# A minibinder against a bacterial MaoC-like protein

The starting design is a 73-residue minibinder that lays a short strand along a sheet edge of its target, a bacterial MaoC-like domain-containing protein, and rests its second helix against the target's helices.

Target sequence: MAIQWWEDYDADWTLTTGRRTVTEFDILSFVTLVGMNEALFMDAEYIANDTPFGRRIAPGALVFSYAEGLVIQTGHLHGSAIAFLGAELKMQGPVYLGDTIEVNVSLAKRRETSKPDRGLVTTRNRVTNQSGNAVLEYLATRMLRRRPA

Starting design: SFADAKIKFFPDNLDDMSDEELKEQVRRTARYLMENAGDGFKRWLYPFFMAMVAGSSSLFSPEFVREVEEATS

Modelled complex:
């Protein structure tokens, strides 16, 4: 796979990731890691009988983390990525236990830096469920190497 | 509850940073996140940040990542 340099992220560039199903193991492992051991995540009877949807949901932070995992697995950042600088997240809807997510990535902005061997890329990342509904949109900004001379 | 959010790992003057300055900033950020781990939100931020560093392999070698993880364990 050829390295995709900063210059290769043009206005027409897009990418669709693979998919990932969010399982009970995924939700419970994440919730336990961050200390969110609440009935909403841990109590199946409460979820079924005492919540508006009757279904367990994934935390937004889990969805974002898994979306970035899917993006990295495409390899588009291999060899060129210098640093992940940050992101701006907008939650758009729930991800339920058993939902499958996919990410559609496009260029939002490309900017030069003071150093001629690198530049910044901001991607627009649209995370959708199996029904095509947006569940998360985020802008991610990375520093990438420019094509070598 | 995790509504809109903004995540920023590097300062505004990153345009001027050398490769060694970027590595030092990674060390500082990793230490900051680990020292503030105790807030549920920050407990996932440290492993997320370290995963993003590891995935940005053009600059951050596996050896560098291990060094940072050892220094913050």
């Amino acid at each position: 796979m050829a390295i995709q340099w900063w210059e290769d992220y043009d206005a027409d560039w897009t990418l669709t990731t693979g998919r990932r199903t969010v399982t009970e193991f995924d939700i419970l492992s994440f919730v336990t890691l961050v200390g969110m051991n609440e009935a909403l995540f841990m109590d199946a009877e409460y979820i079924a009988n005492d919540t508006p949807f009757g279904r367990r949901i994934a935390p937004g932070a889990l969805v974002f983390s898994y979306a970035e995992g899917l993006v990295i697995q495409t390899g588009h950042l291999h060899g060129s990525a210098i640093a992940f600088l940050g992101a701006e997240l907008k939650m758009q809807g729930p991800v339920y236990l058993g939902d499958t997510i996919e990410v559609n990535v496009s260029l939002a902005k490309r900017r030069e830096t003071s150093k001629p061997d690198r530049g910044l890329v901001t991607t627009r990342n649209r995370v959708t469920n199996q029904s095509g509904n947006a569940v998360l949109e985020y802008l991610a900004t990375r520093m990438l190497r420019r094509r070598p001379a | 509850s995790f509504a809109d959010a903004k995540i920023k790992f590097f300062p505004d003057n990153l345009d001027d940073m050398s490769d060694e300055e970027l590595k030092e900033q990674v060390r500082r950020t990793a230490r900051y996140l680990m020292e503030n781990a105790g807030d549920g939100f920050k407990r996932w931020l440290y492993p997320f940040f370290m995963a993003m560093v590891a995935g940005s392999s053009s600059l951050f070698s596996p050896e560098f990542v291990r060094e940072v993880e050892e220094a913050t364990s």

The binder's Ala5 and Ile7 pair with the target backbone, while its Trp44, Phe48 and Met52 cover a largely nonpolar surface. Every structure and binding outcome here is predicted from a modeled interface, and none is measured. All substitutions are in the binder, and each step is compared with the incumbent, the best design so far.

## The strand and its neighbors

What does p.Ala5Asn do in the strand? It is predicted to bind far more weakly. Ala5 makes a backbone hydrogen bond with target Leu89, whereas the variant has no reliable placement. Asparagine's low preference for strands may undermine the pairing.

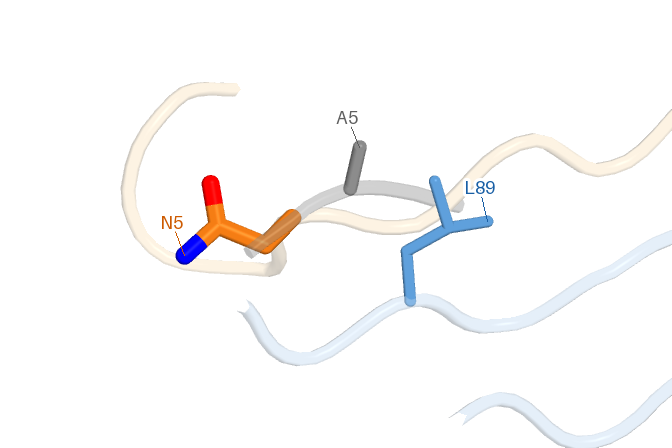
Here p.Ala5Asn lies by target Leu89, with the old side chain gray, the new one orange and target residues blue. Each close-up shows one of several predicted models, with close polar atoms joined by dashes; the text counts only contacts that most of the models share.

How does p.Phe10Leu/p.Asp16Asn fare in the following loop? It scores below the incumbent. Asn16 keeps the hydrogen bond to target Ser114, but Leu10 trades the ring's packing against target Ala83 and Leu85 for a backbone bond to the latter. Lost packing is a plausible cause.

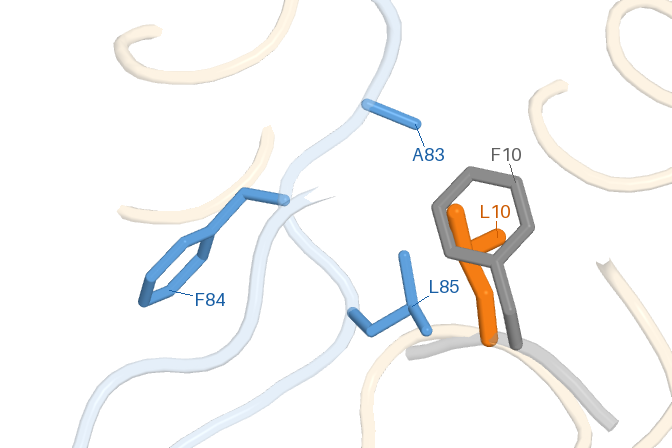
The p.Phe10Leu site, with target Ala83, Phe84 and Leu85.

What about p.Phe2Thr/p.Asp19Pro? The predicted effect is strongly negative, with no trustworthy pose. Phe2 normally nestles among target Gly60, Ala61, Leu89 and Met91, and Asp19 forms a salt bridge with target Arg118. Threonine offers less nonpolar surface, while proline removes a charge from the first helix; either could matter.

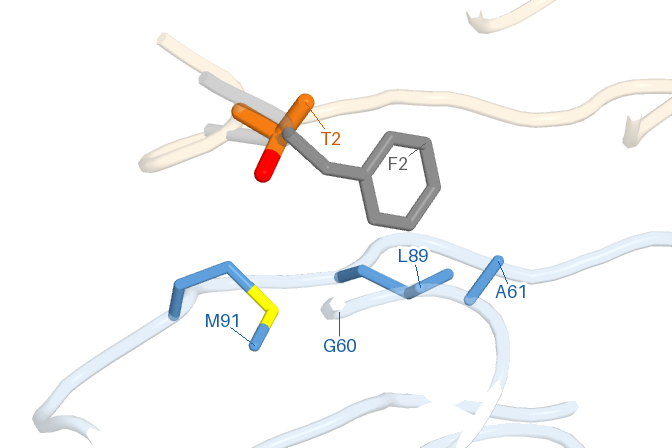
The p.Phe2Thr site, with target Gly60, Ala61, Leu89 and Met91.

And p.Phe10Lys/p.Asp15Asn, back in the loop? It is predicted to bind worse, and its placement is uncertain. The pair puts a charge where a ring meets nonpolar residues and neutralizes the partner of target Arg111.

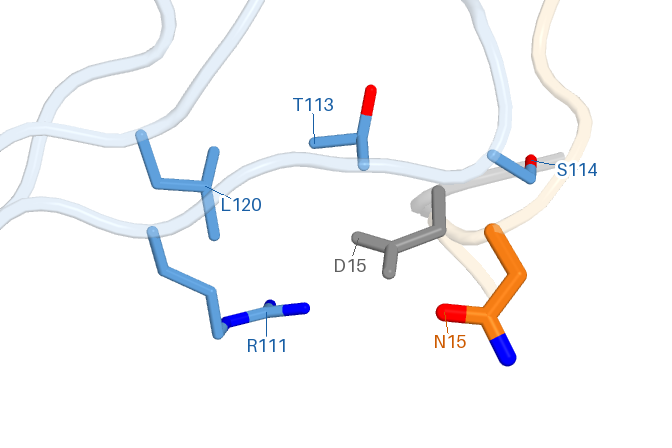
The p.Asp15Asn substitution laid onto the earlier pose, near target Arg111, Thr113 and Ser114.

## Around the second helix

What does an added hydroxyl do in p.Phe48Tyr? The variant scores far below the incumbent. Phe48 sits among target Phe64, Ser65, Glu68 and Phe84, and tyrosine yields no convincing complex. The site may lack room or a hydrogen-bond partner for the hydroxyl.

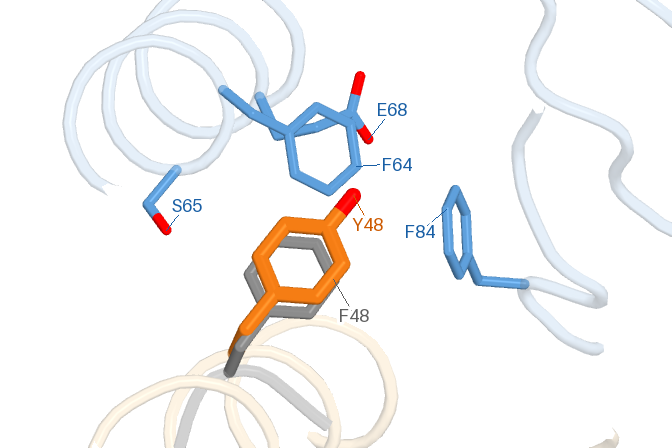
The p.Phe48Tyr variant on the earlier pose, among target Phe64, Ser65, Glu68 and Phe84.

What follows from p.Gly40Ile/p.Ser56Trp, in this helix and the loop beyond? Binding is much less likely, by the model. Gly40 grazes target Val34, and Ser56 rests against target Ala81. Either larger side chain might crowd its site, but no dependable pose shows which.

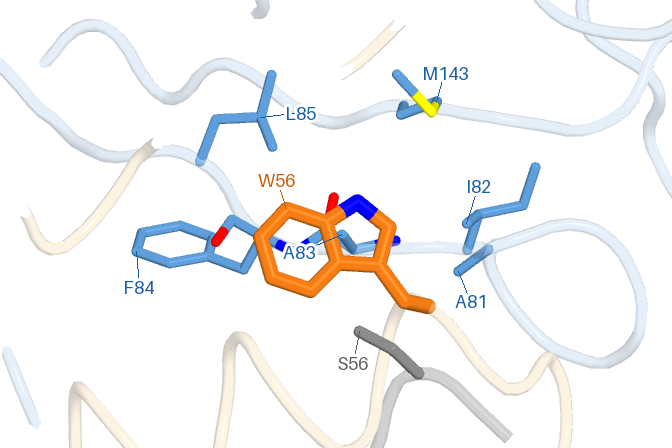
The p.Ser56Trp substitution on the earlier pose, beside target Ala81 through Leu85.

How about p.Ala5Glu/p.Phe60Val, near opposite ends of the chain? It is predicted to bind far worse, and the model cannot place it confidently. The strand acquires a charge beside target Leu89, while the last loop loses the ring that covers target Ala83.

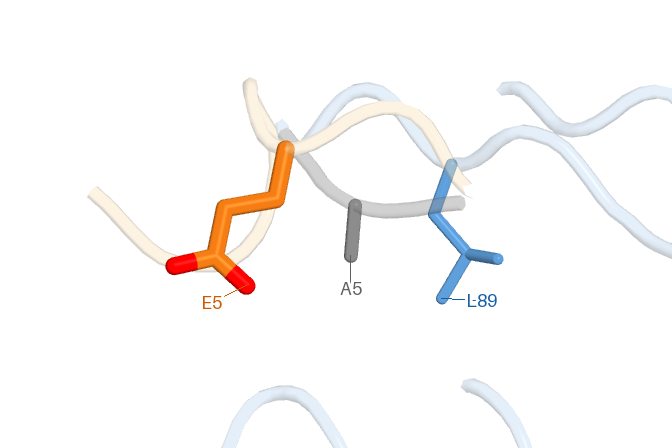
The p.Ala5Glu site, with target Leu89.

What happens with p.Trp44Met/p.Phe48Gln? The predicted effect is large and negative. Trp44 spans target Phe30, Val34, Ala61 and Phe64, one turn from the binder's Phe48. The new contacts are uncertain, but flexible chains probably fill this surface less well than two rings.

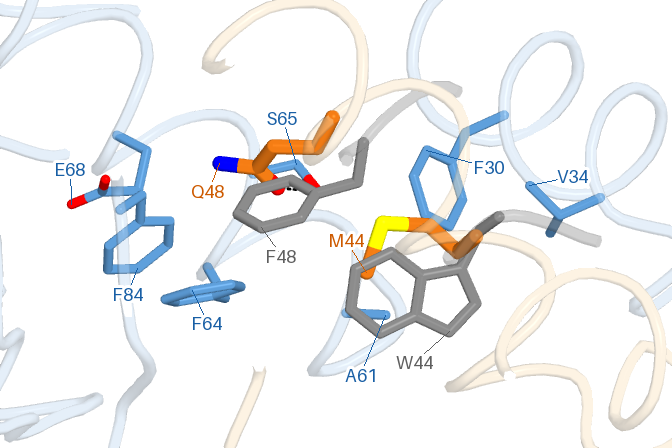
The p.Trp44Met/p.Phe48Gln pair, with target Phe30, Val34, Phe64 and Phe84.

Where does p.Phe48Lys land? It scores far below the incumbent, without a credible pose. Although target Glu68 offers an opposite charge, the site also holds target Phe64 and Phe84. Taken together, the results with tyrosine, glutamine and lysine suggest that a wholly nonpolar ring suits it.

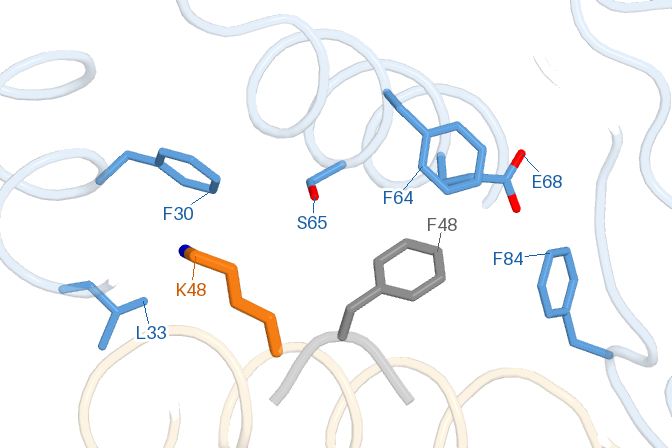
The p.Phe48Lys variant on the earlier pose, near target Phe64, Glu68 and Phe84.

What does p.Ser56Tyr do in the loop? It is predicted to bind more tightly and becomes the incumbent. Where serine meets target Ala81, tyrosine reaches target Ile72 and His78, probably burying more surface. Tryptophan was tried here only with a second substitution, so the rings cannot be compared directly.

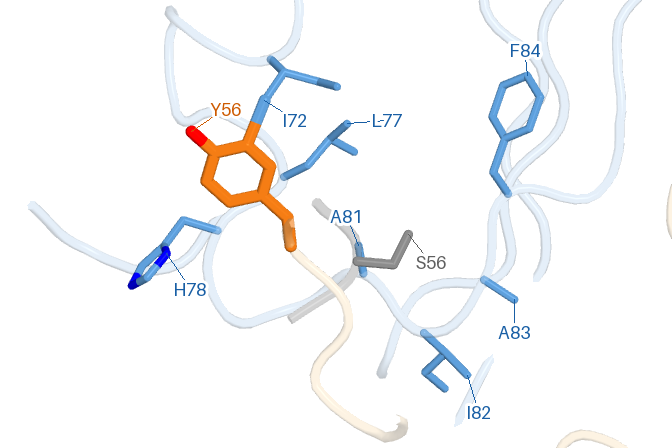
The p.Ser56Tyr site, with target Ile72, His78 and Ala81.

## Along the sheet edge

How does p.Phe2His/p.Lys8Leu compare? It is predicted to bind much more weakly. Leu8, like lysine, only brushes target Leu85 and Gly86. His2 holds no lasting contact where phenylalanine meets target Gly60, Leu89 and Met91, making the more polar ring the likelier cause.

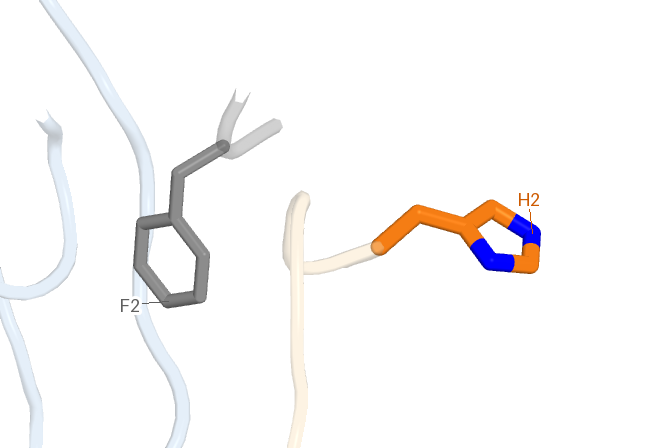
The p.Phe2His site, with the old binder on the new pose and no target residue close enough to draw.

What comes of p.Phe2Met/p.Ser57Trp, both in loops? The pair scores far below the incumbent and has no secure placement. It removes the binder's Phe2 ring along with the serine hydroxyl that bonds to the backbone of target Ile82, so the costs cannot be separated.

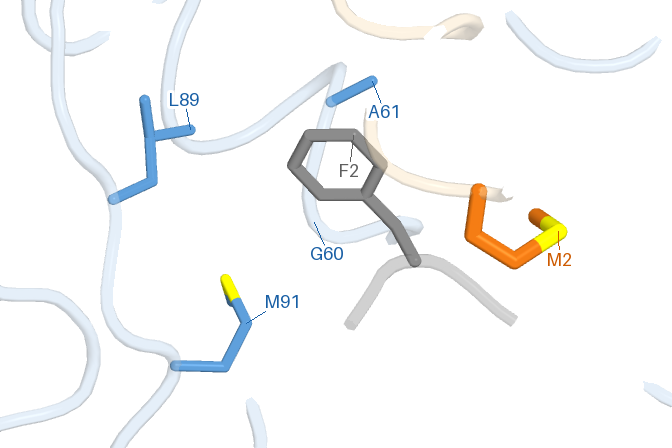
The p.Phe2Met substitution on the earlier pose, near target Gly60, Leu89 and Met91.

And p.Phe9Glu, just past the strand? By the model, it is far less likely to bind. Phe9 lies against target Phe84 and pairs with the backbone of target Leu85. The variant's pose is unresolved, but a carboxylate plausibly suits that greasy patch poorly.

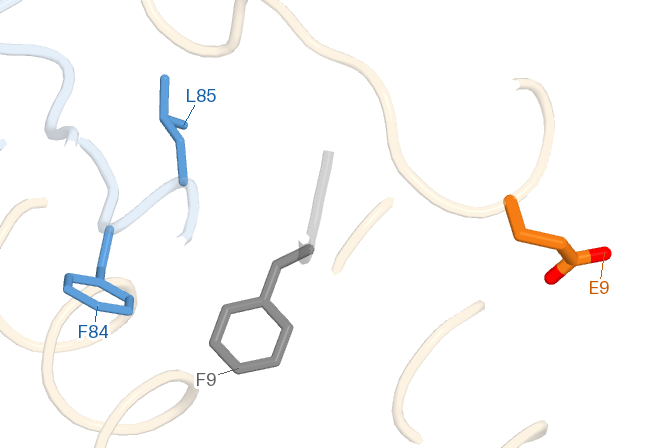
The p.Phe9Glu variant on the earlier pose, beside target Phe84 and Leu85.

What does p.Ile7Val/p.Leu22Phe bring to the strand and first helix? The predicted effect is strongly negative. Val7 keeps the backbone bond to target Ala87 but, one carbon shorter, no longer reaches target Phe64. Phe22 presses against target Met143, which leucine only skims. Other contacts shift too, so neither substitution alone can be blamed.

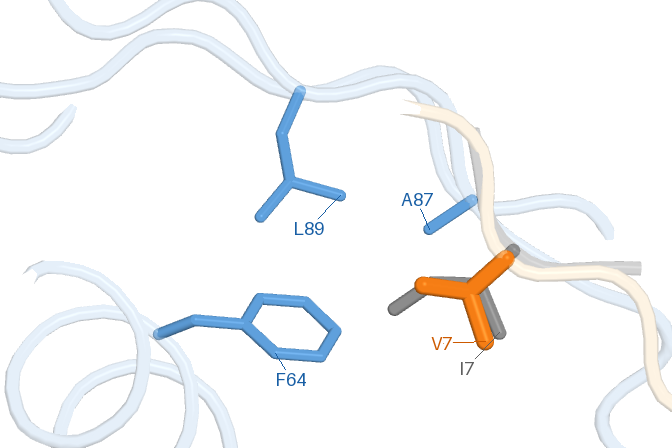
The p.Ile7Val site, with target Phe64, Ala87 and Leu89.

Where does p.Phe2Leu/p.Ala5Ser stand? It is predicted to bind worse. Ser5 preserves the backbone pairing, but Leu2 retains only target Met91 of the ring's partners, and the binder's Asp4 loses its hydrogen bond to that residue. Being nonpolar may not be enough at position 2.

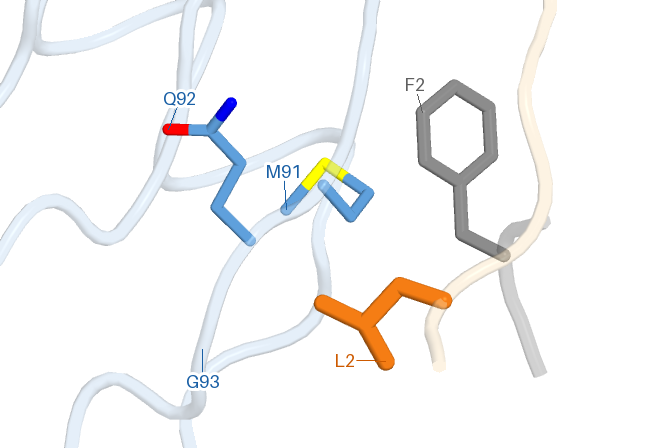
The p.Phe2Leu site, with the old binder on the new pose, near target Met91, Gln92 and Gly93.

## Across strand and helix

What results from p.Ala3Phe/p.Pro47Tyr? It scores above the incumbent, and both substitutions are carried forward. Ala3 hardly reaches target Met91, whereas Phe3 pairs with its backbone and packs against target Gly60, Leu89 and Met91. In the helix, Tyr47 meets target Leu33 and Val34, where proline has no steady partner. Either added ring could contribute.

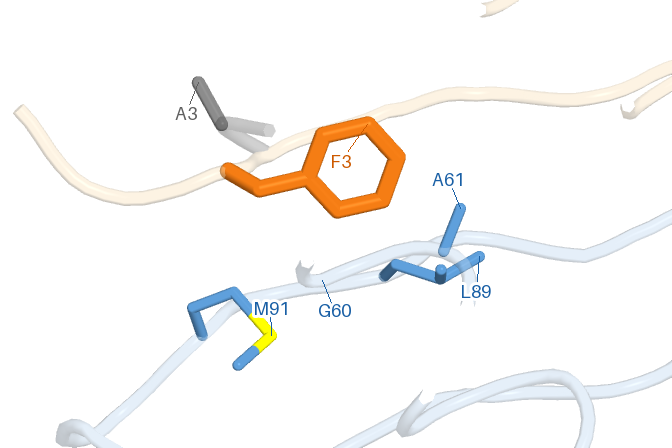
The p.Ala3Phe site, with target Gly60, Leu89 and Met91.

How does p.Asp4Leu fare in the strand? Predicted binding is essentially unchanged, so the incumbent stays. Leucine still lies against target Lys90 but lacks aspartate's hydrogen bond to the backbone of target Met91. That bond may be dispensable, or offset by shifts elsewhere.

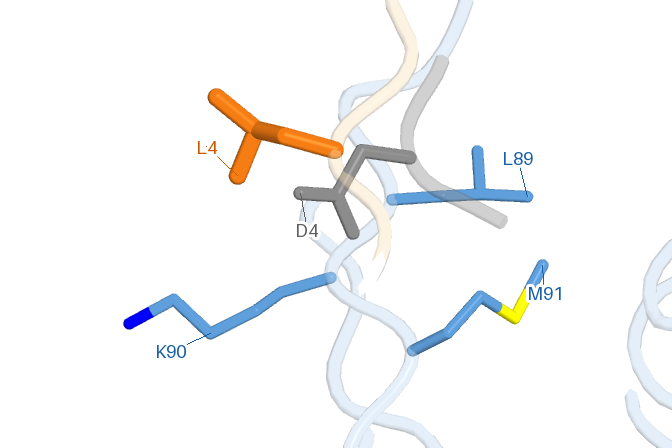
The p.Asp4Leu site, with target Leu89, Lys90 and Met91.

What about p.Tyr47Leu/p.Tyr56Ser? It scores about level with the incumbent, which keeps both tyrosines. Leu47 still touches target Leu33, while Ser56 exchanges target Ile72 and Leu77 for target Ala81. The contacts do not explain why undoing an earlier gain costs so little here.

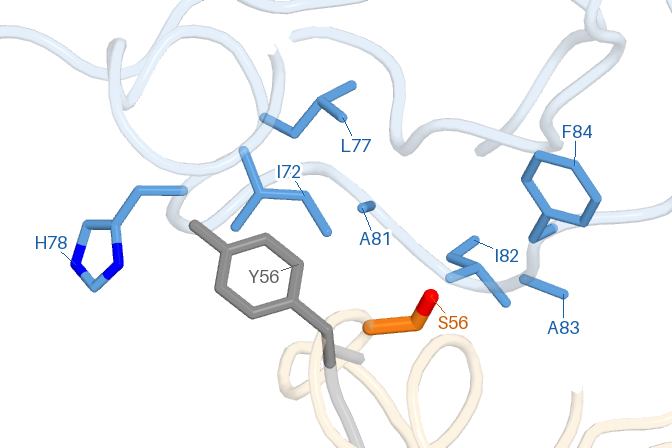
The p.Tyr56Ser site, with target Ile72, Leu77 and Ala81.

What does p.Gly40Pro do early in the second helix? It is predicted to bind better and is kept. Glycine's backbone bond to target Val34 gives way to packing against target Gly35 and Met36, and the binder's Arg43 gains a bond to the backbone of target Leu33. Proline's compact ring may steady the helix start in a way isoleucine would not.

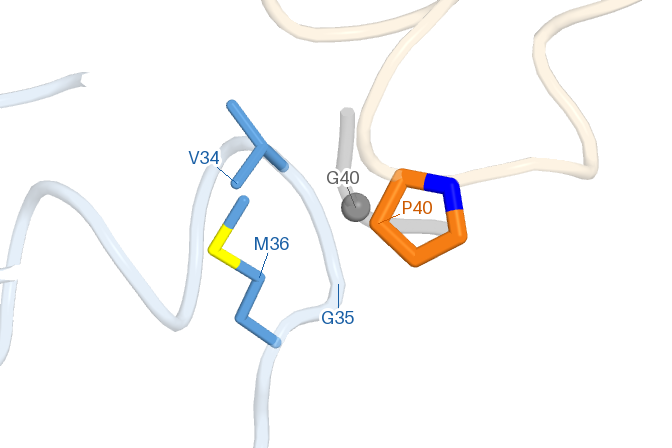
The p.Gly40Pro site, with target Val34, Gly35 and Met36.

## The whole interface

The best design of the series carries p.Ala3Phe/p.Gly40Pro/p.Pro47Tyr/p.Ser56Tyr. It is predicted to bind far more tightly than the start, with a confidently modeled interface.

Final design: SFFDAKIKFFPDNLDDMSDEELKEQVRRTARYLMENAGDPFKRWLYYFFMAMVAGYSSLFSPEFVREVEEATS

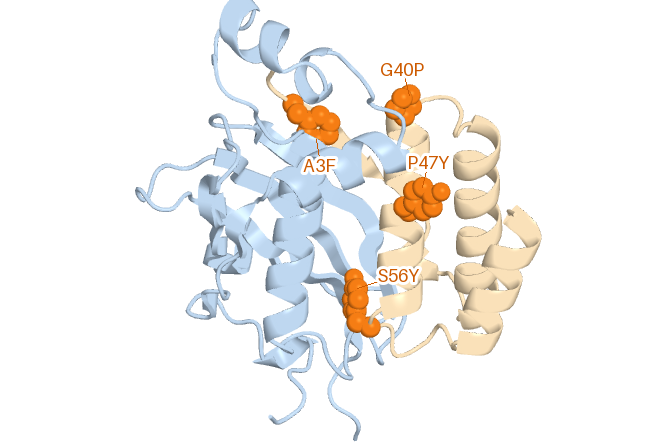
The final complex, with the target pale blue, the binder pale orange and side chains that differ from the start as orange spheres.

What, then, does this target want? Along its sheet edge, the predictions favor a paired binder strand with a small alanine at 5, isoleucine at 7 and phenylalanines at 2, 3, 9 and 10. Against its helices, they favor the binder's Trp44 and Phe48, with proline at 40. Tyrosines suit 47 and 56, although leucine and serine together score similarly, and position 4 accepts aspartate or leucine. The favored designs also retain Asp15 and Asp19 opposite target Arg111 and Arg118.

Many of these preferences rest on paired substitutions. The clearest warnings come from single ones: the predictions disfavor asparagine at binder position 5, glutamate at 9, and either a hydroxyl or a positive charge at 48.